How a nanobody meets a bacterial toxin, one change at a time

What does a binder do with a histidine that stands in a loop at the end of a helix, ringed by its neighbours? On this target, a bacterial protein listed simply as Toxin, four residues of the starting nanobody crowd around that one side chain. Beside it run two helices carrying leucines, a cysteine and several acids, and a short strand offers a phenylalanine, a proline and another histidine.

Target, Toxin: MYELSLAAAEDIETIFVESIARFGVQQTEVYVEDLQNCLLLLGEHPGMGRIADDIRTDYRAFPHQSHVIYYQEEADRIFVVRVLHKHMDAINTFQLFSGVGPSQAIDI
Starting nanobody: QVQLQESGGGLVQAGGSLRLSCVASGRISSTDPMVWFRQAPGKERKFVAAILGLSTNYAESVKGRFTISRDNAKNTVHLQMNSLKPEDTAVYYCHSFVGSIKEEYWGKGTQVTVSS

The predicted pose of the binder on its target:
């Protein structure tokens, strides 16, 4: 099984909205089904993604179409951290989220 | 129900090529993932290549050498393996996951042996 972070859920929603505007509803429905099946498959076989320790310890990355799925393996599921466009700078993106905020003082 | 049967394995010299096929009994939807895994002796089963809708994905060790493709009219998925190396020696398994019913299906595997 898989669980989405809030950020990953927002990423996916943004992808849907942009896909509808660019390609229409029918093409977007195909993409949505493909993405959902990909996430379910990764939940069954978390080792399919490459080890992405270059971004953050315990992350894995799996490319899907124009995006990359970043996730962590948990005991009985994957936790999807982000779904980013393949041309985005993932190192910079994850560093911005961890860099300057009070998140280091909040250990949740 | 889906049953999967692999074919095309065998013995080949390093640098050679093989084409594996996986025929499904039942319908393969373009939204149902089809995946090749392999298992070398004494090792864990590892991902090789996947086709999910229009997307293809490869393990780093096979990128540029292996190509996965799907023929929906024949319910068949292929794995073209070029520039084979001894480390590609393994039993290759065809796998499908039908997300709507959360069922996974595996073939019996086909042996690929690459001699140096």
């Amino acid at each position: 099984m898989y669980e989405l972070s809030l950020a990953a859920a927002e990423d996916i929603e943004t992808i849907f909205v942009e896909s509808i505007a660019r390609f229409g509803v029918q093409q977007t429905e195909v993409y949505v089904e493909d993405l959902q099946n990909c996430l379910l498959l990764l939940g069954e076989h978390p080792g399919m993604g490459r080890i992405a320790d270059d971004i953050r310890t315990d992350y894995r990355a799996f490319p899907h179409q124009s995006h990359v799925i970043y996730y962590q393996e948990e005991a009985d599921r994957i936790f999807v951290v982000r779904v980013l466009h393949k041309h985005m700078d993932a190192i910079n993106t994850f560093q911005l989220f961890s860099g300057v905020g009070p998140s280091q003082a909040i250990d949740i | 129900q889906v049953q999967l049967q692999e074919s095309g394995g065998g013995l080949v010299q390093a640098g050679g090529s093989l084409r594996l096929s996986c025929v499904a009994s039942g319908r393969i939807s373009s939204t149902d993932p089809m995946v090749w895994f392999r298992q070398a002796p004494g090792k864990e089963r590892k991902f090789v290549a996947a086709i999910l809708g229009l997307s293809t994905n490869y393990a780093e060790s096979v990128k540029g050498r292996f190509t996965i493709s799907r023929d929906n009219a024949k319910n068949t998925v292929h794995l073209q393996m070029n520039s084979l190396k001894p480390e590609d020696t393994a039993v290759y398994y065809c796998h499908s996951f039908v997300g709507s019913i959360k069922e996974e299906y595996w073939g019996k595997g086909t042996q690929v042996t690459v001699s140096s």

Everything said here about structure and binding is computed, and none of it is measured. Numbering simply runs along each chain.

The histidine is the target's His45, touched by the binder's Phe37, His95, Glu104 and Trp106. The binder's first loop, CDR1, reaches the target's Glu33, Asn37 and Leu41. CDR2 lies over Cys38, Phe62, Pro63 and Gln65, and CDR3 covers Leu40 and Glu44 as well as His45. This starting design is the first baseline. Each round changes the current baseline, and a change is kept only if the new design is predicted to be better.

1. What happens if two CDR2 leucines change together, Leu52→Met + Leu54→Tyr? The pair is far inferior by the score, and the baseline stays. In the baseline, Leu52 rests against the target's Cys38, while Leu54 only grazes Gln65. With both changes, the model finds no placement it can trust, so there are no new contacts to read. Neither change can be blamed alone.

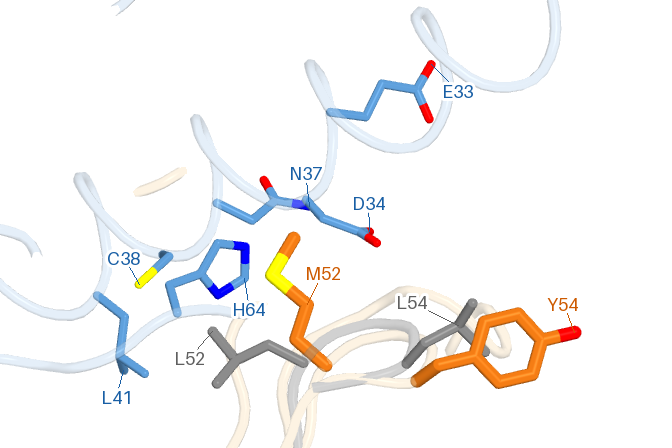
Leu52→Met and Leu54→Tyr on the baseline pose, old side chains gray and new ones orange, with the target's Glu33, Asp34, Asn37, Cys38, Leu41 and His64 in blue. In every panel, a dashed line is a polar contact in that particular model; the text goes by what most predictions agree on, which may be fewer bonds.

2. Can CDR2 carry a positive charge at its far end while CDR3 gives up an aromatic ring: Asn57→Arg + Phe97→Leu? This design is expected to be a much weaker binder, and the baseline stands. Asn57 touches the target's Phe62, and its side chain hydrogen-bonds to the backbone of Pro63. Phe97 lies on Leu40 and Glu44. The variant has no dependable pose. Arginine's size and charge may suit the spot beside Phe62 poorly, but the pair leaves that open.

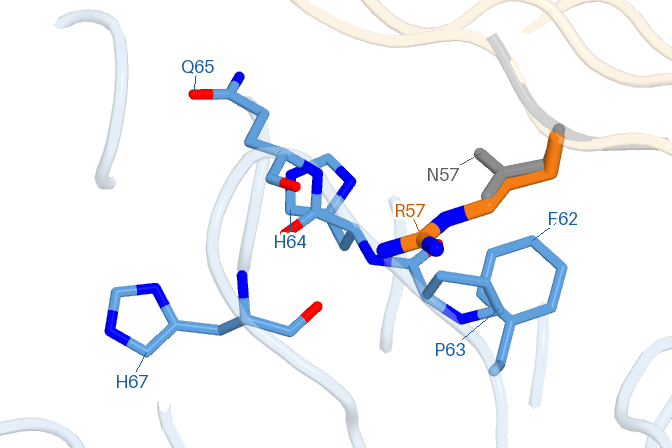
Asn57→Arg on the baseline pose, with the target's Phe62, Pro63, His64, Gln65 and His67.

3. Suppose the same CDR3 change, Phe97→Leu, comes with one in CDR1, Val35→Pro. How does Val35→Pro + Phe97→Leu fare? It is superior by the score and becomes the baseline. Pro35 keeps the valine's contact with the target's Leu41. Leu97 still touches Leu40, but now meets Leu41 instead of Glu44. Elsewhere, Thr31 gains a hydrogen bond to Glu33 and Lys102 reaches Leu40, while Phe47 loses Phe62. A leucine among leucines is a plausible gain, though the two changes are never separated.

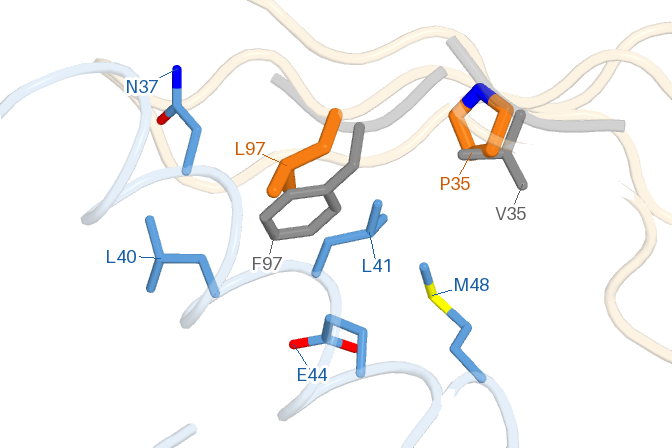
Val35→Pro and Phe97→Leu, with the target's Asn37, Leu40, Leu41, Glu44 and Met48.

4. Would a greasy side chain serve better at 57, with a charge removed from CDR3: Asn57→Met + Glu104→Asn? The model predicts strong damage, and the baseline is unchanged. Asn57 again stands to lose its hydrogen bond to the backbone of Pro63, which methionine's side chain is poorly equipped to replace. Glu104 lies near the target's Glu44, a like charge, so removing it might have been expected to help. With no reliable pose and two changes at once, the cause stays uncertain.

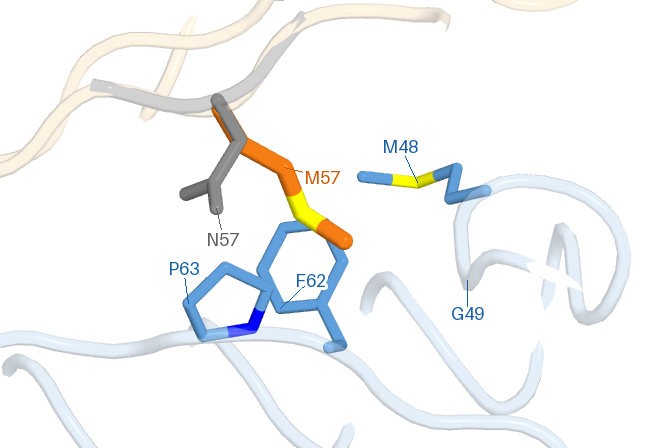
Asn57→Met on the baseline pose, with the target's Met48, Gly49, Phe62 and Pro63.

5. What if the two positions from the third round change again, as Pro35→Leu + Leu97→Asp? By the score the result is far inferior, so proline and leucine remain. Pro35 touches the target's Leu41, and Leu97 touches Leu40 and Leu41. No trustworthy pose emerges for the variant. An acid placed among leucines, with Glu44 close by, is a likely source of trouble, but the leucine at 35 may share the blame.

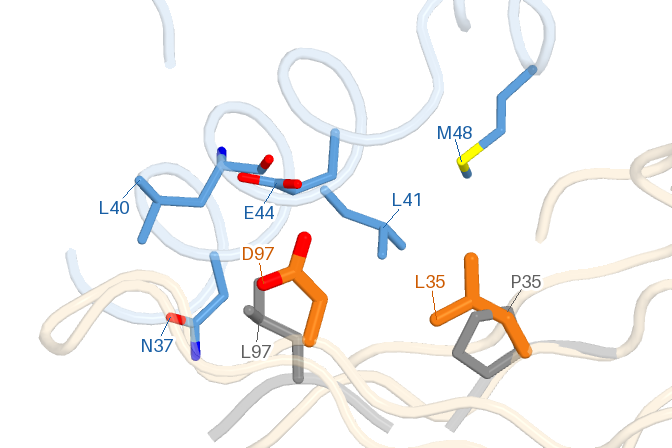
Pro35→Leu and Leu97→Asp on the baseline pose, with the target's Asn37, Leu40, Leu41, Glu44 and Met48.

6. Does it matter how a greasy side chain of the same size is branched? Take Leu52→Ile in CDR2, alone. The change is predicted to be advantageous, and it joins the baseline. Leu52 touches the target's Cys38, Leu41 and Phe62. Ile52 keeps the first two, gives up Phe62, and adds Asp34 and His64. Leu97 also regains Glu44, while Lys102 lets go of Leu40. Since size and greasiness hardly differ, shape is the likeliest reason.

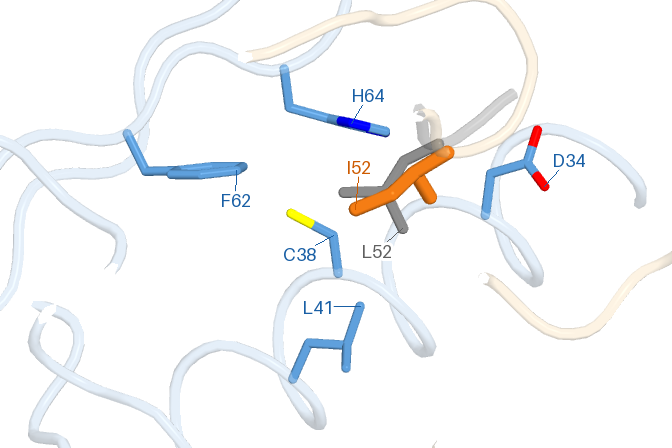
Leu52→Ile, with the target's Asp34, Cys38, Leu41, Phe62 and His64.

7. Can a negative charge stand in for a small hydroxyl in CDR2, as in Ser55→Asp? It is expected to be a far weaker binder, and serine stays. Ser55 touches the target's His64 and Gln65, and its side chain hydrogen-bonds to the backbone of Gln65. With aspartate, the whole pose differs, and Asp55 ends up against the target's Arg50. Attraction between opposite charges may favor that other arrangement.

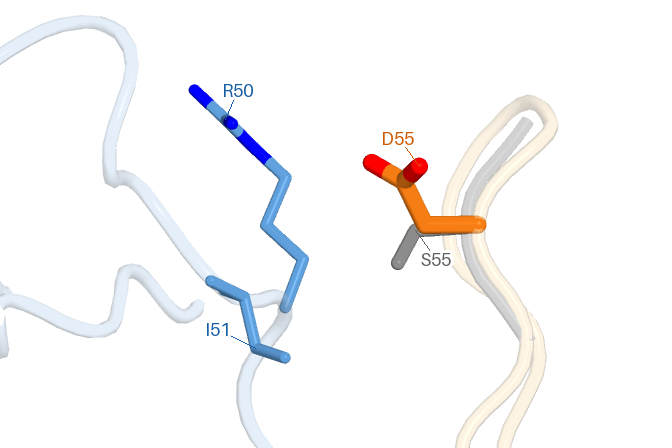
Ser55→Asp, with the old binder laid onto the new pose and the target's Arg50 and Ile51 drawn.

8. Gly53, also in CDR2, only brushes the target's Asp34. Does Gly53→Asn make more of that neighbour? The change is predicted to be severely damaging, and the baseline holds. Yet Asn53 does make firm contact with Asp34 and hydrogen-bonds to it. The one recorded loss is Leu97's contact with Glu44, which seems too little to account for so large a fall. The contacts do not explain this one.

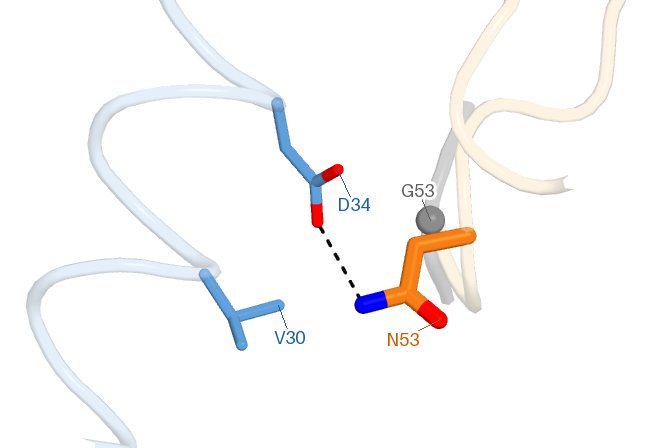
Gly53→Asn, with the target's Val30 and Asp34.

9. How do a slight trim in CDR1 and a long positive side chain in CDR2 behave together, as Thr31→Ser + Ile52→Arg? Far inferior by the score, they leave the baseline as it is. Thr31 hydrogen-bonds to the target's Glu33, and its backbone does the same to Asn37. Ile52 touches Asp34, Cys38, Leu41 and His64. The variant settles into no confident position. A charged side chain probably sits badly against Cys38 and Leu41, though the serine is not cleared.

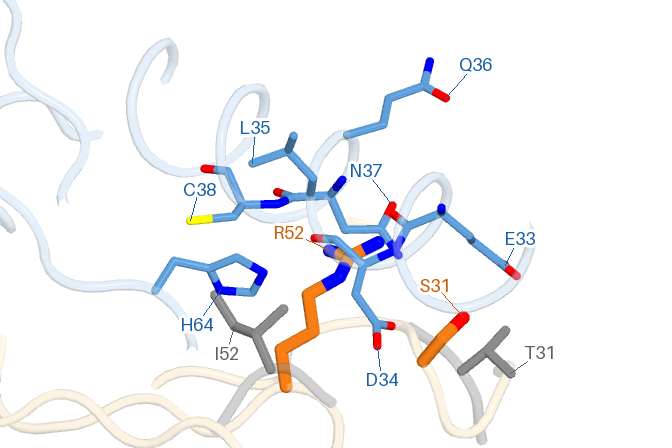
Thr31→Ser and Ile52→Arg on the baseline pose, with the target's Glu33, Asp34, Leu35, Gln36, Asn37, Cys38 and His64.

10. If Asp34 is negative, should a positive residue beside it help? The test is Gly53→Lys. It is expected to bind much more weakly, and glycine remains. Lys53 touches the target's Val30, and it is the lysine's backbone that bonds to Asp34. Leu54 gains contact and a backbone hydrogen bond there too. Against this, Ile52 loses His64 and Ser55 loses its bond to the backbone of Gln65. Those losses may outweigh the gains.

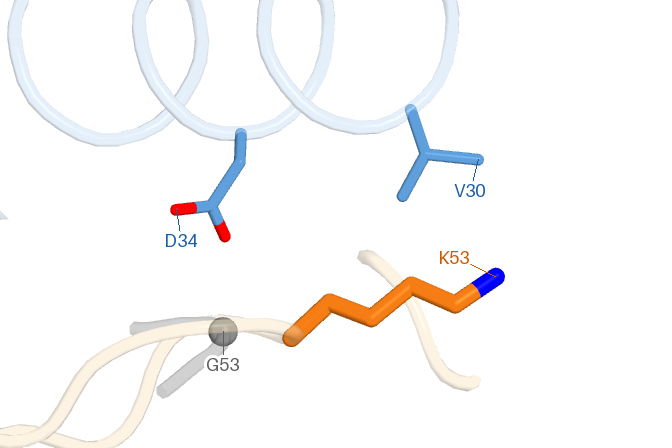
Gly53→Lys, with the target's Val30 and Asp34.

11. Is there room for an aromatic ring where the isoleucine sits, as in Ile52→Phe? Strong damage is the prediction, and isoleucine stays. Phe52 keeps the target's Asp34, Cys38 and His64, but exchanges Leu41 for Asn37. Around it, Ile101 picks up Met1 and Leu40, while Ser55 loses His64 and Leu97 loses Leu40. The larger ring probably disturbs its neighbours.

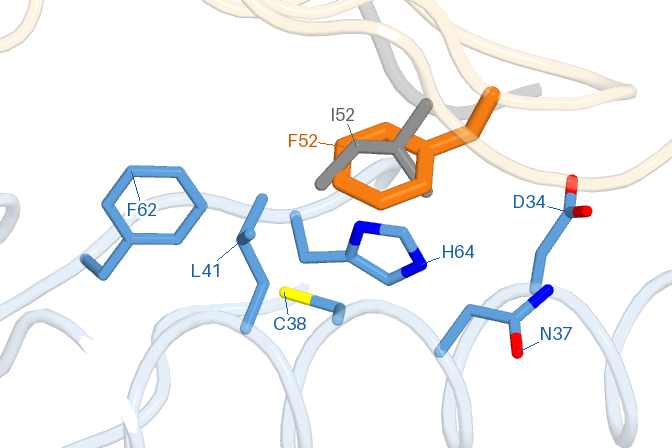
Ile52→Phe, with the target's Asp34, Asn37, Cys38, Leu41, Phe62 and His64.

12. What becomes of the acidic edge of the site under Thr31→Val + Gly53→Glu? This pair is far inferior by the score, and nothing is carried forward. Valine cannot replace the threonine side chain's hydrogen bond to the target's Glu33, and glutamate brings a negative charge towards Asp34. Either could hurt. The model offers no firm pose that would tell them apart.

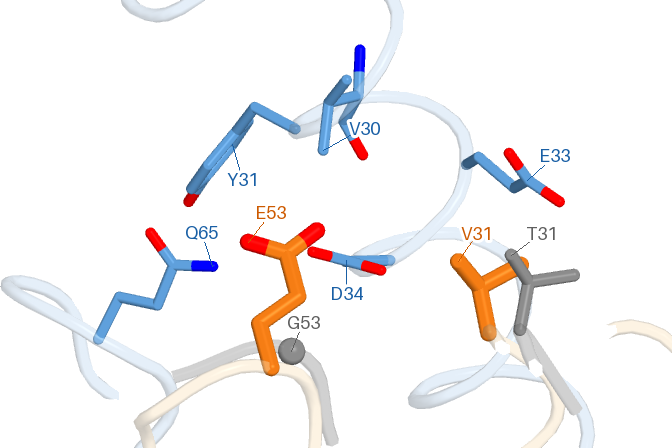
Thr31→Val and Gly53→Glu on the baseline pose, with the target's Val30, Tyr31, Glu33, Asp34 and Gln65.

13. Back to the histidine in the loop: can a tyrosine face it while CDR2 stiffens, as Gly53→Pro + His95→Tyr? The double change is expected to be a much weaker binder, so the baseline stands. His95 touches the target's His45 and hydrogen-bonds to it. Tyrosine is also aromatic and able to hydrogen-bond, so its failure here would not be obvious. No secure pose is found, and the proline may be responsible instead.

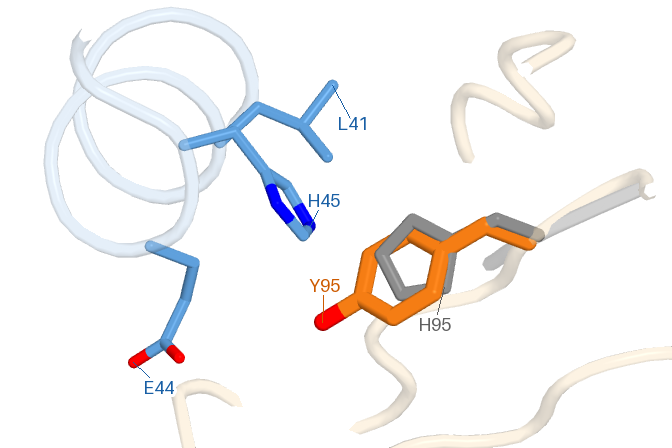
His95→Tyr on the baseline pose, with the target's Leu41, Glu44 and His45.

14. Leu54 merely skims the target's Gln65, and Thr56 has no lasting contact at all. What follows from Leu54→Arg + Thr56→Ile? The pair is superior by the score and forms the new baseline. Arg54 now hydrogen-bonds to Gln65, a polar partner for a polar residue, which probably helps. Ile56 still has no steady contact, so its share is unknown.

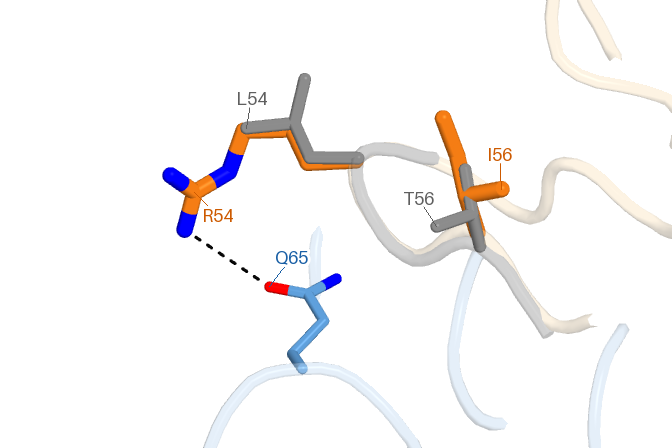
Leu54→Arg and Thr56→Ile, with the target's Gln65.

15. Can Ser55 grow while Leu97 shrinks, as Ser55→Met + Leu97→Ala? Heavy damage is predicted, and both residues stay. Met55 still touches the target's His64 and Gln65, but the hydrogen bond to the backbone of Gln65 is gone. Ala97 just reaches Leu41 and Glu44 and loses Leu40. A lost bond and a lost greasy surface both fit the result, and the round cannot weigh one against the other.

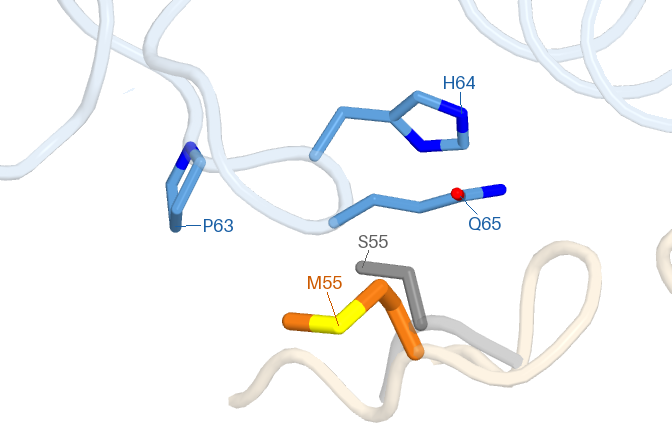
Ser55→Met, with the target's Pro63, His64 and Gln65.

16. How well do two opposite charges fit, one in each of the first two loops: Pro35→Glu + Ser55→Arg? By the score this is far inferior, and the baseline is kept. Pro35 lies on the target's Leu41, where a charged side chain has little to gain. Ser55 would again give up its small hydroxyl, this time for a bulky arginine. The pose is unreliable, so the blame stays shared.

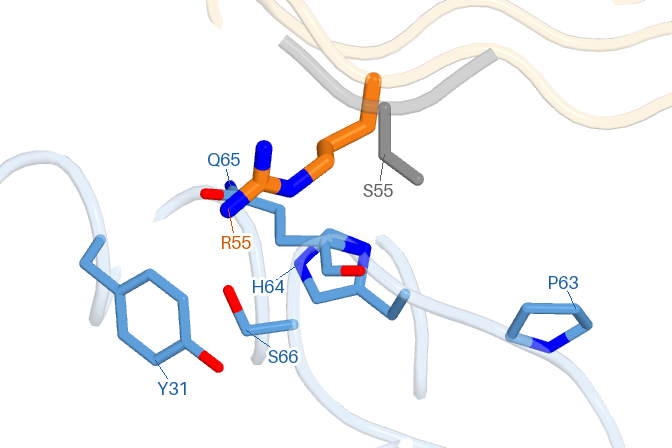
Ser55→Arg on the baseline pose, with the target's Tyr31, Pro63, His64, Gln65 and Ser66.

17. Is the smallest polar side chain acceptable where larger ones have been tried, as in Gly53→Ser? It is expected to be a far weaker binder, and glycine stays. Ser53 touches the target's Asp34 and hydrogen-bonds to it, Thr31 gains contact with Glu33, and Glu104 comes up against Glu44. Meanwhile Ile52 loses Leu41 and Leu97 loses Glu44. Those lost contacts may matter, but they hardly settle so large a drop.

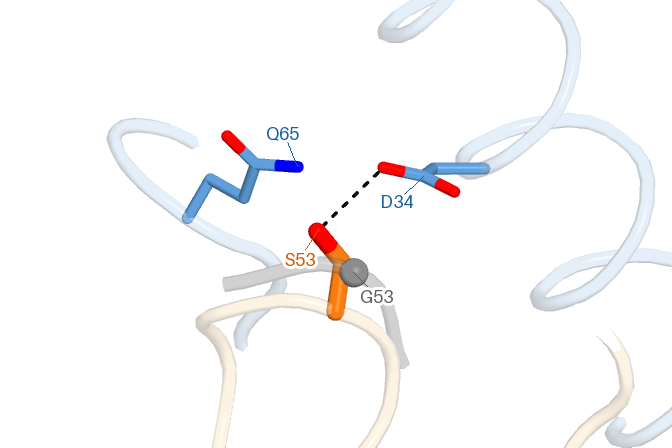
Gly53→Ser, with the target's Asp34 and Gln65.

18. What if the greasy and polar roles are swapped, as Ser55→Ile + Leu97→Ser? The exchange is predicted to be strongly damaging, and the baseline stands. Ile55 cannot make the side-chain hydrogen bond to the backbone of Gln65, and Ser97 brings a small polar group to Leu40 and Leu41. Each is a plausible fault, but with no dependable pose they cannot be separated.

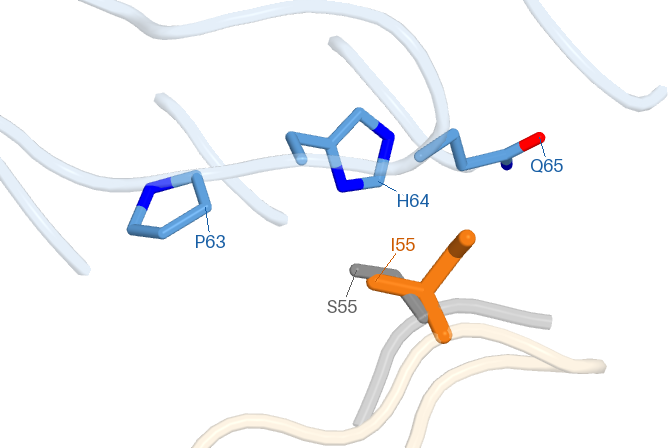
Ser55→Ile on the baseline pose, with the target's Pro63, His64 and Gln65.

So which design is best overall? It is the one from the fourteenth round, which carries Val35→Pro, Leu52→Ile, Leu54→Arg, Thr56→Ile and Phe97→Leu. It is far superior to the starting design by the score, and its modelled interface is confident.

Best design: QVQLQESGGGLVQAGGSLRLSCVASGRISSTDPMPWFRQAPGKERKFVAAIIGRSINYAESVKGRFTISRDNAKNTVHLQMNSLKPEDTAVYYCHSLVGSIKEEYWGKGTQVTVSS

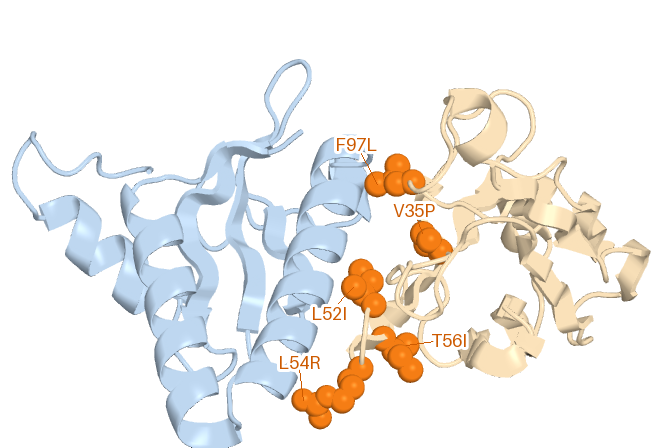
The whole final complex, target pale blue and binder pale orange, with the side chains that differ from the start as orange spheres.

What, then, does this target want from a binder? At the centre, the predictions favor compact, greasy side chains against Cys38, Leu40 and Leu41. Isoleucine at 52 is the clearest case: it improves on leucine by itself, while phenylalanine fails by itself. Leucine at 97 and proline at 35 belong to the best design, and every later replacement of either scores far worse, though always with a partner change.

Around that centre, small polar contacts appear to matter. Serine at 55 bonds to the backbone of Gln65, and none of its four replacements is tolerated, although only aspartate is tested alone. Asparagine at 57 plays a similar part at Pro63, with its evidence drawn entirely from paired changes. Arginine at 54 suits Gln65, with the isoleucine at 56 as an untested companion. Thr31 and His95, which bond to Glu33 and His45, are also best left alone for now, on the same paired evidence.

Glycine at 53 is the plainest warning. Asparagine, lysine and serine each fail there alone, even while gaining contact or hydrogen bonds near Asp34, so a new bond is no guarantee of stronger predicted binding. Pro33, Phe37, Phe47 and Trp106 touch the target throughout but are never changed, so their importance is presumed, not tested. What the predictions advise against is charge among the leucines, bulk at 52, and any side chain at 53.